The site on EIIBCA-Man, a protein from the Terrabacteria group, mixes acidic and basic side chains with loop backbone and a few nonpolar groups. An antibody binding here must make up for the water it strips from those polar groups while fitting an uneven surface.

Target: MNIVGITSCTCGIAHTYMAREKLLETGEKFGWSVKIETQGSGGVEFALTDEDINAADCVLIASDVAVSGTERFKGKPMVKVPVATAIKSPEHLLRKIEEKLGAMKK

Starting antibody Fv: VH: EVQLVESGGGLVQPGGSLRLSCAASGFTISGKLMHWVRQAPGKGLEWVASIYTGDGYTSYADSVKGRFTISADTSKNTAYLQMNSLRAEDTAVYYCARRGTSPSSEPNIVYWGQGTLVTVSS VL: DIQMTQSPSSLSASVGDRVTITCRASQSILNNLAWYQQKPGKAPKLLIYSASTLQSGVPSRFSGSRSGTDFTLTISSLQPEDFATYYCQQNFREPYTFGQGTKVEIK

All structures and binding effects here are predicted by computation; none was measured in a laboratory. HC and LC mark the antibody's heavy and light chains, each numbered sequentially. Every step mutates the parent, the best design so far.

## Step 1

HC Pro107, in CDR-H3, rests on target Ser33, and LC Tyr96 hydrogen-bonds to the backbone of target Phe30. What does HC P107A + LC Y96W do?

The pair is predicted to strengthen binding and is carried forward. HC Ala107 lies against target Trp32 as well as Ser33, while LC Trp96 only grazes Phe30. Alanine may let the loop settle closer, though neither mutation is tested alone.

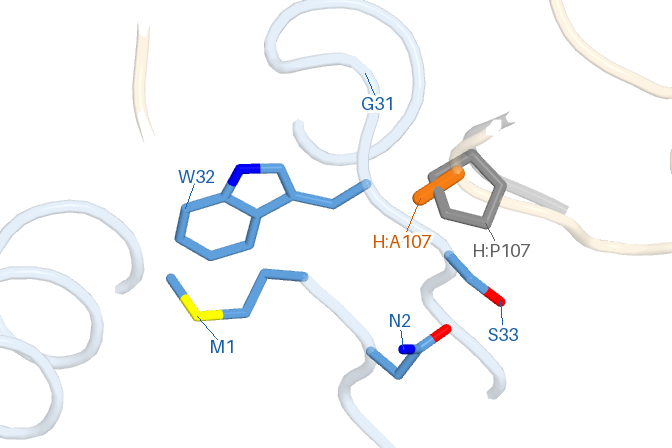
HC P107A near target Trp32 and Ser33, with the old side chain gray, the new one orange and target residues blue. Each close-up shows one of several predicted models, with close polar atoms joined by dashes; the discussion ignores those that don't recur across predictions.

## Step 2

In this parent, HC Arg98 brushes target Glu28, and HC Ser105 brushes target Lys35. How does HC R98H + S105Q fare?

It is predicted to bind far worse. HC His98 still skims Glu28, HC Gln105 finds no steady partner, and LC Asn91 loses its backbone hydrogen bond to target Met1. Removing a positive charge near Glu28 may contribute.

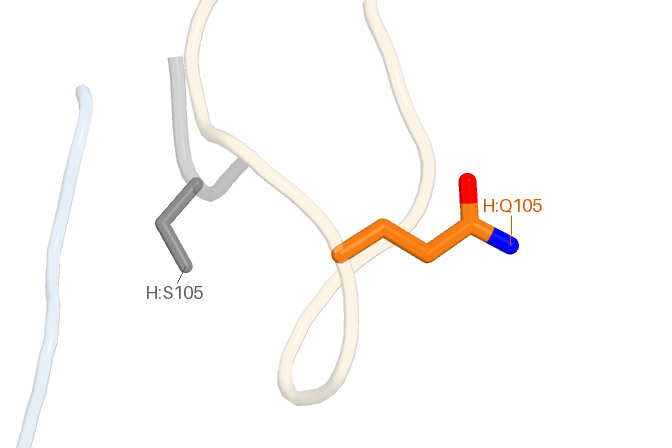
HC S105Q, with the old binder overlaid on the new pose and no target residue near enough to draw.

## Step 3

HC Arg99 lies against target Glu28, forms a salt bridge with it and hydrogen-bonds to the Trp32 backbone. HC Ala107 touches target Trp32 and Ser33. What follows from HC R99S + A107H?

Affinity is expected to drop sharply, and no reliable pose emerges. Serine has neither arginine's reach nor its charge, and histidine may crowd the space alanine occupies.

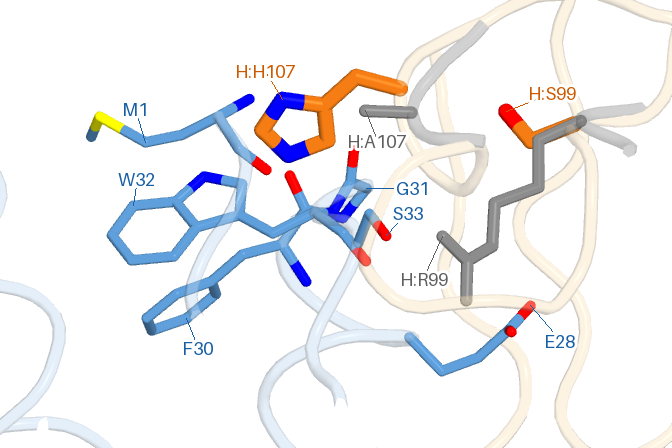
HC R99S + A107H, overlaid on the parent's pose, near target Glu28, Trp32 and Ser33.

## Step 4

HC Ser104 has no steady target contact, while LC Leu30, in CDR-L1, sits against target Asp57 and Leu101. What about HC S104D + LC L30I?

These mutations are expected to enhance affinity, and both join the parent. LC Ile30 keeps Asp57 and trades Leu101 for target Lys105, while HC Asp104 remains without a partner. The contacts offer no clear explanation.

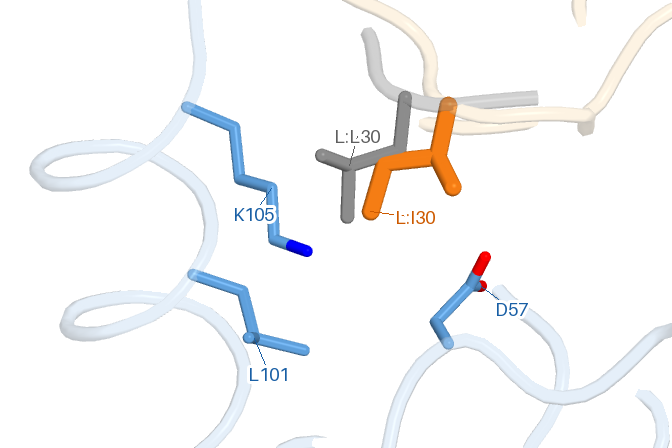
LC L30I beside target Asp57, Leu101 and Lys105.

## Step 5

HC Asp55 forms a salt bridge with target Lys29 but lies near the like-charged Glu91. LC Asn32 hydrogen-bonds to target Asp57 and the Met1 backbone. What does HC D55S + LC N32S bring?

It is predicted to weaken binding greatly, leaving the pose uncertain. Any relief from repulsion is probably outweighed by removing the charge facing Lys29, shortening the side chain that bridges Met1 and Asp57, or both.

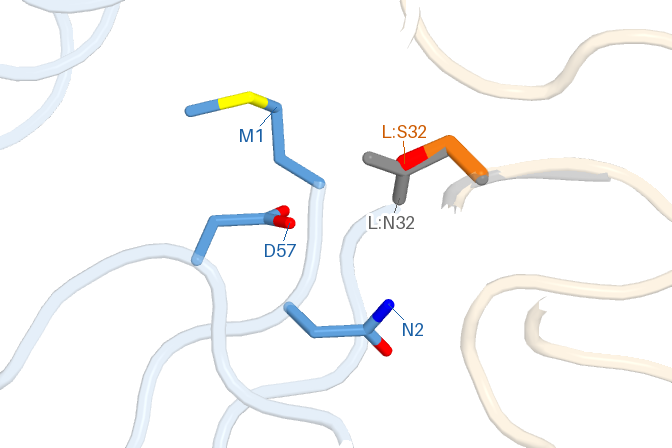
LC N32S, overlaid on the parent's pose, near target Met1, Asn2 and Asp57.

## Step 6

HC Leu33, in CDR-H1, rests on target Glu28 and bonds to it through its own backbone. HC Glu106 skims target Trp32, Ser33 and Lys35. How does HC L33I + E106F compare?

The variant is predicted to bind much worse. HC Ile33 keeps the bond but leans on target Gly31, and HC Phe106 spreads over Ser33, Lys35, Glu51, Asp52 and Ala55. The pose shifts, and HC Arg99 loses its Glu28 packing and Trp32 bond. A ring on so polar a patch seems poor compensation.

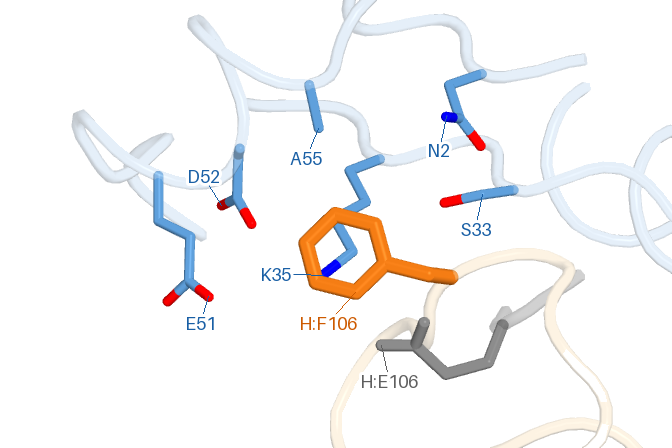
HC E106F among target Ser33, Lys35, Glu51, Asp52 and Ala55.

## Step 7

LC Ile30 touches target Asp57 and Lys105, and LC Phe92, in CDR-L3, covers target Met1 and Gly102. What is the effect of LC I30L + F92E?

A large loss of affinity is predicted. LC Leu30 returns to Asp57 and Leu101, while LC Glu92 hardly reaches target Met1 and Glu98. The antibody shifts, and HC Arg98 loses the salt bridge to Glu28 that it makes in this parent. Glutamate probably suits neither the greasy methionine nor the acidic neighbor.

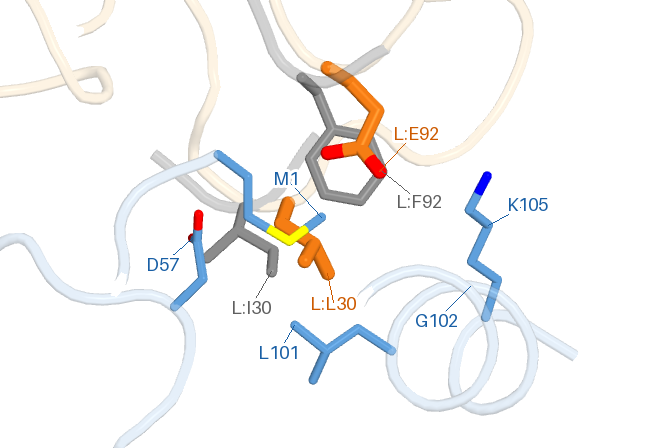
LC I30L + F92E near target Met1, Asp57, Leu101, Gly102 and Lys105.

## Step 8

HC Tyr52, in CDR-H2, lies across target Glu28 and Lys29, and LC Phe92 meets Met1 and Gly102. What happens when HC Y52F + LC F92Y removes one hydroxyl and adds another?

The exchange is predicted to diminish binding. HC Phe52 keeps the same neighbors, but LC Tyr92 retains only Met1. The added hydroxyl may fit poorly, although the removed one could matter too.

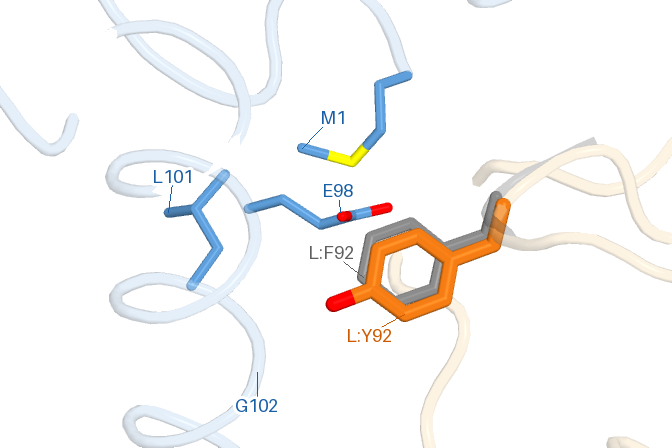
LC F92Y near target Met1, Glu98, Leu101 and Gly102.

## Step 9

HC Gly31 just reaches target Glu28, and HC Ser105 has no steady contact. Where does HC G31P + S105D lead?

It is expected to reduce affinity. The new residues gain no contacts, while HC Arg98 loses its Glu28 salt bridge and HC Ala107 lifts off target Ser33. The cost seems indirect, perhaps through altered loop shape.

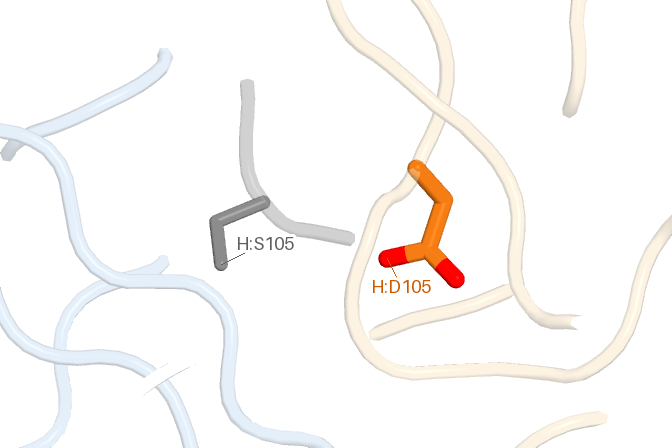
HC S105D, with the old binder overlaid on the new pose and no target residue within drawing range.

## Step 10

HC Leu33 and HC Tyr52 both press on target Glu28, and the tyrosine also meets Lys29. What does HC L33D + Y52F do?

Binding is predicted to weaken severely, with no dependable pose. HC Phe52 was compatible with a pose in step 8, so suspicion falls on the aspartate, which would put negative charge beside Glu28.

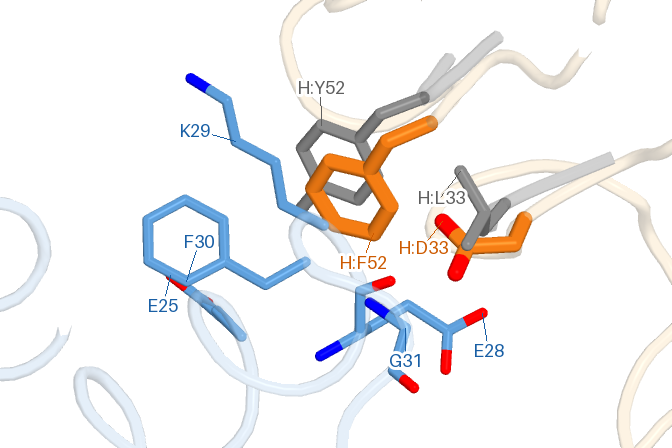
HC L33D + Y52F, overlaid on the parent's pose, near target Glu28 and Lys29.

## Step 11

HC Tyr57 rests on target Lys29, while HC Arg99 links target Glu28 and the Trp32 backbone. How does HC Y57R + R99F fare?

It is predicted to bind far worse and cannot be placed with confidence. The new arginine may repel Lys29, and phenylalanine can form neither of HC Arg99's polar bonds.

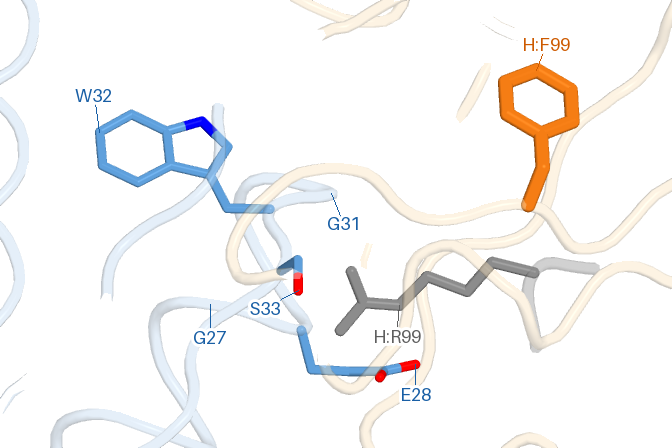
HC R99F, overlaid on the parent's pose, near target Glu28, Gly31 and Trp32.

## Step 12

HC Leu33 sits against target Glu28, and LC Ile30 against target Asp57 and Lys105. What comes of HC L33Y + LC I30K?

The pair is expected to reduce affinity steeply, and the pose is unresolved. Tyrosine may be too bulky here, and lysine, though it could pair with Asp57, would also face Lys105.

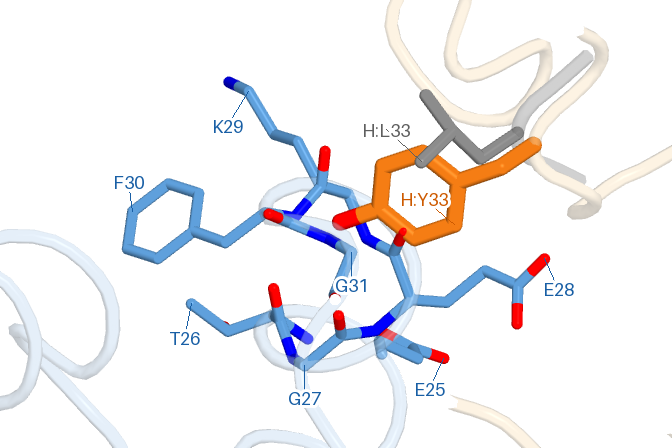
HC L33Y, overlaid on the parent's pose, near target Glu28, Lys29 and Gly31.

## Step 13

HC Asp104 has no steady partner, and LC Phe92 contacts target Met1 and Gly102. What about HC D104I + LC F92Y?

This combination is predicted to weaken binding. HC Ile104 finds no partner either, and LC Tyr92 again lets go of Gly102. The repeat of step 8 suggests a preference for phenylalanine, without isolating it.

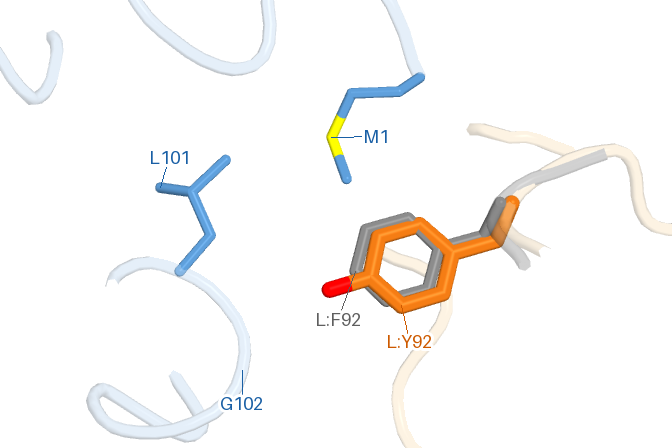
LC F92Y beside target Met1, Leu101 and Gly102.

## Step 14

HC Glu106 lightly touches target Trp32, Ser33 and Lys35, and LC Arg93 grazes target Glu98 and Gly102. What follows from HC E106P + LC R93F?

The mutations are predicted to boost binding, and the variant becomes the parent. LC Phe93 nestles against target Met1, Glu98, Ala103 and Met104. HC Pro106 only brushes Ser33, but HC Ala107 swaps its packing there for a backbone hydrogen bond, while HC Arg99 gives up packing on Glu28. A covered nonpolar patch and a stiffer loop could both contribute.

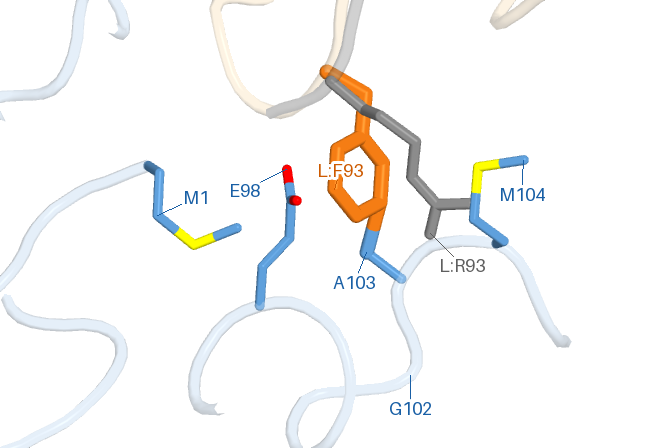
LC R93F among target Met1, Glu98, Ala103 and Met104.

## Step 15

HC Gly31 skims target Glu28, and HC Ala107 lies on target Trp32 while bonding to Ser33. How does HC G31N + A107Y compare?

Much weaker binding is predicted, with no trustworthy pose. Like histidine in step 3, tyrosine may be too large for HC position 107, though replacing the flexible glycine could also hurt.

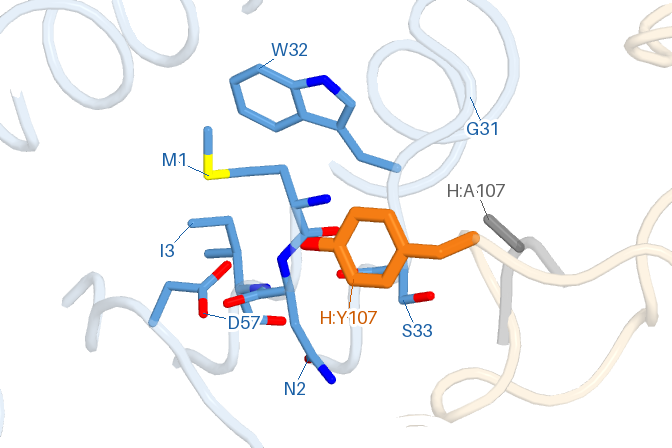
HC A107Y, overlaid on the parent's pose, near target Met1, Trp32 and Ser33.

## Step 16

HC Pro106 brushes target Ser33, and HC Ala107 holds Trp32 and Ser33. What happens when HC P106D + A107P moves the proline along?

The move is predicted to diminish binding greatly. HC Asp106 only grazes Ser33, and HC Pro107 touches Trp32 and Ser33 without the hydrogen bond, although HC Arg99 regains its Glu28 packing. Proline has no backbone NH to donate, which may explain the loss.

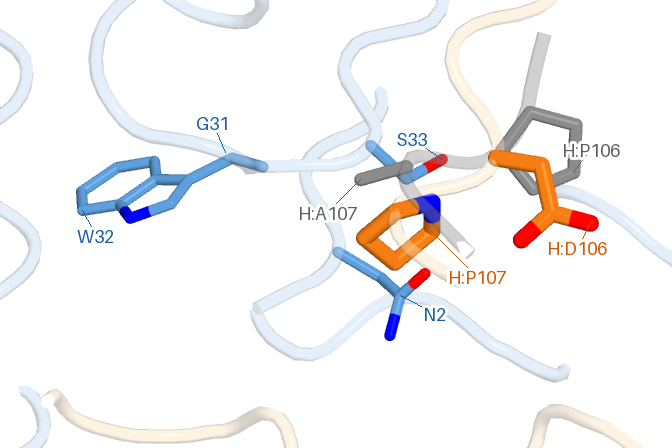
HC P106D + A107P near target Gly31, Trp32 and Ser33.

## Step 17

HC Ser105 now grazes target Ser33, the residue bonded to HC Ala107's backbone. What does HC S105Y + A107T bring?

The variant is expected to bind far worse. HC Tyr105 has no steady partner, and HC Thr107 rests on Trp32 and Ser33 but lacks the bond. HC Asp104 also loses a contact this parent makes with target Lys35. Even a small branched side chain may unsettle the loop.

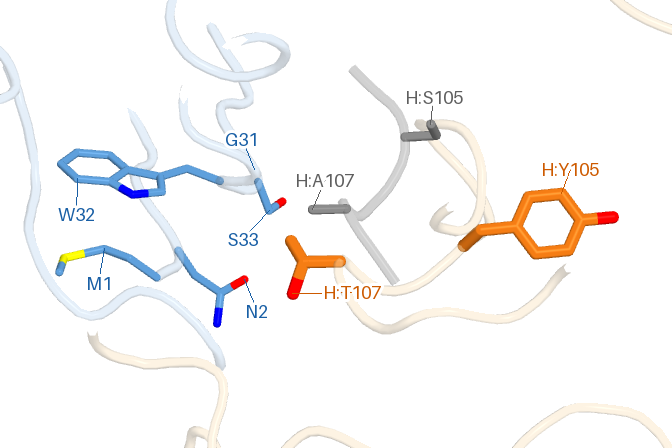
HC S105Y + A107T near target Gly31, Trp32 and Ser33.

## Step 18

HC Asp104 lies against target Lys35, and LC Phe93 against target Met1, Glu98, Ala103 and Met104. What is the effect of HC D104L + LC F93Y?

It is predicted to weaken binding substantially. HC Leu104 merely skims target Arg20, Leu24, Val34 and Lys35. LC Tyr93 lies on Glu98 and Gly102 and hydrogen-bonds to their backbones, but leaves both methionines and Ala103. HC Ala107's bond to Ser33 reverts to simple packing. The new bonds apparently do not repay these losses.

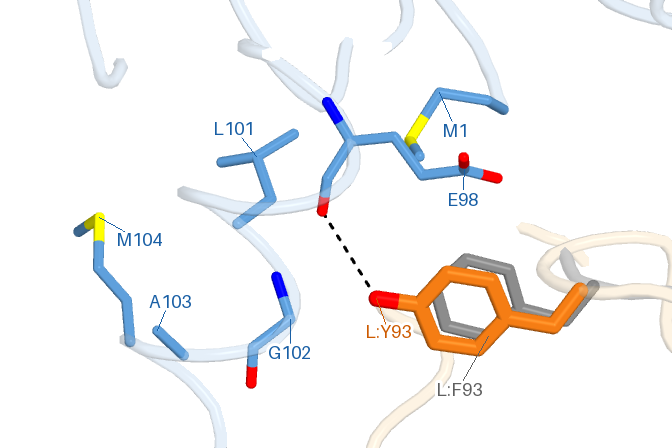
LC F93Y near target Met1, Glu98, Gly102, Ala103 and Met104.

## What the target wants

The best design comes from step 14 and carries HC S104D + E106P + P107A and LC L30I + R93F + Y96W. It is predicted to bind far better than the start, with a confidently modelled interface.

Final antibody Fv: VH: EVQLVESGGGLVQPGGSLRLSCAASGFTISGKLMHWVRQAPGKGLEWVASIYTGDGYTSYADSVKGRFTISADTSKNTAYLQMNSLRAEDTAVYYCARRGTSPDSPANIVYWGQGTLVTVSS VL: DIQMTQSPSSLSASVGDRVTITCRASQSIINNLAWYQQKPGKAPKLLIYSASTLQSGVPSRFSGSRSGTDFTLTISSLQPEDFATYYCQQNFFEPWTFGQGTKVEIK

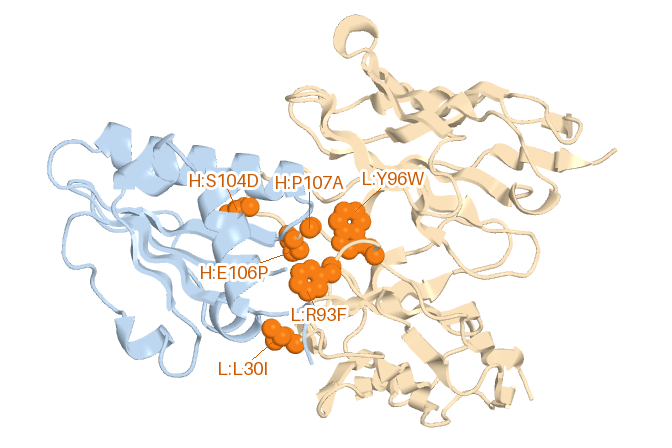
The final complex, target pale blue and antibody pale orange, with side chains that differ from the start as orange spheres.

Because mutations came in pairs, preferences at single positions are inferences. Around target Glu28, the predictions favor positive charge from HC Arg98 and Arg99, with leucine at HC 33. Target Lys29 is best served by HC Asp55 and the rings of HC Tyr52 and Tyr57. Along target Trp32, Ser33 and Lys35, they favor a small HC Ala107 with its backbone free to bond, preceded by Pro106 and Asp104.

At target Met1 and Asp57, the favored arrangement keeps hydrogen bonds from LC Asn32 and Asn91, with LC Ile30 packed alongside. The nonpolar patch of Met1, Ala103 and Met104 suits phenylalanine at LC 92 and 93.

The predictions argue against like charges beside Glu28 or Lys29, bulk at HC 33 or 107, and hydroxyls or acids on the methionine patch. They also disfavor new contacts gained at the expense of the existing hydrogen bonds.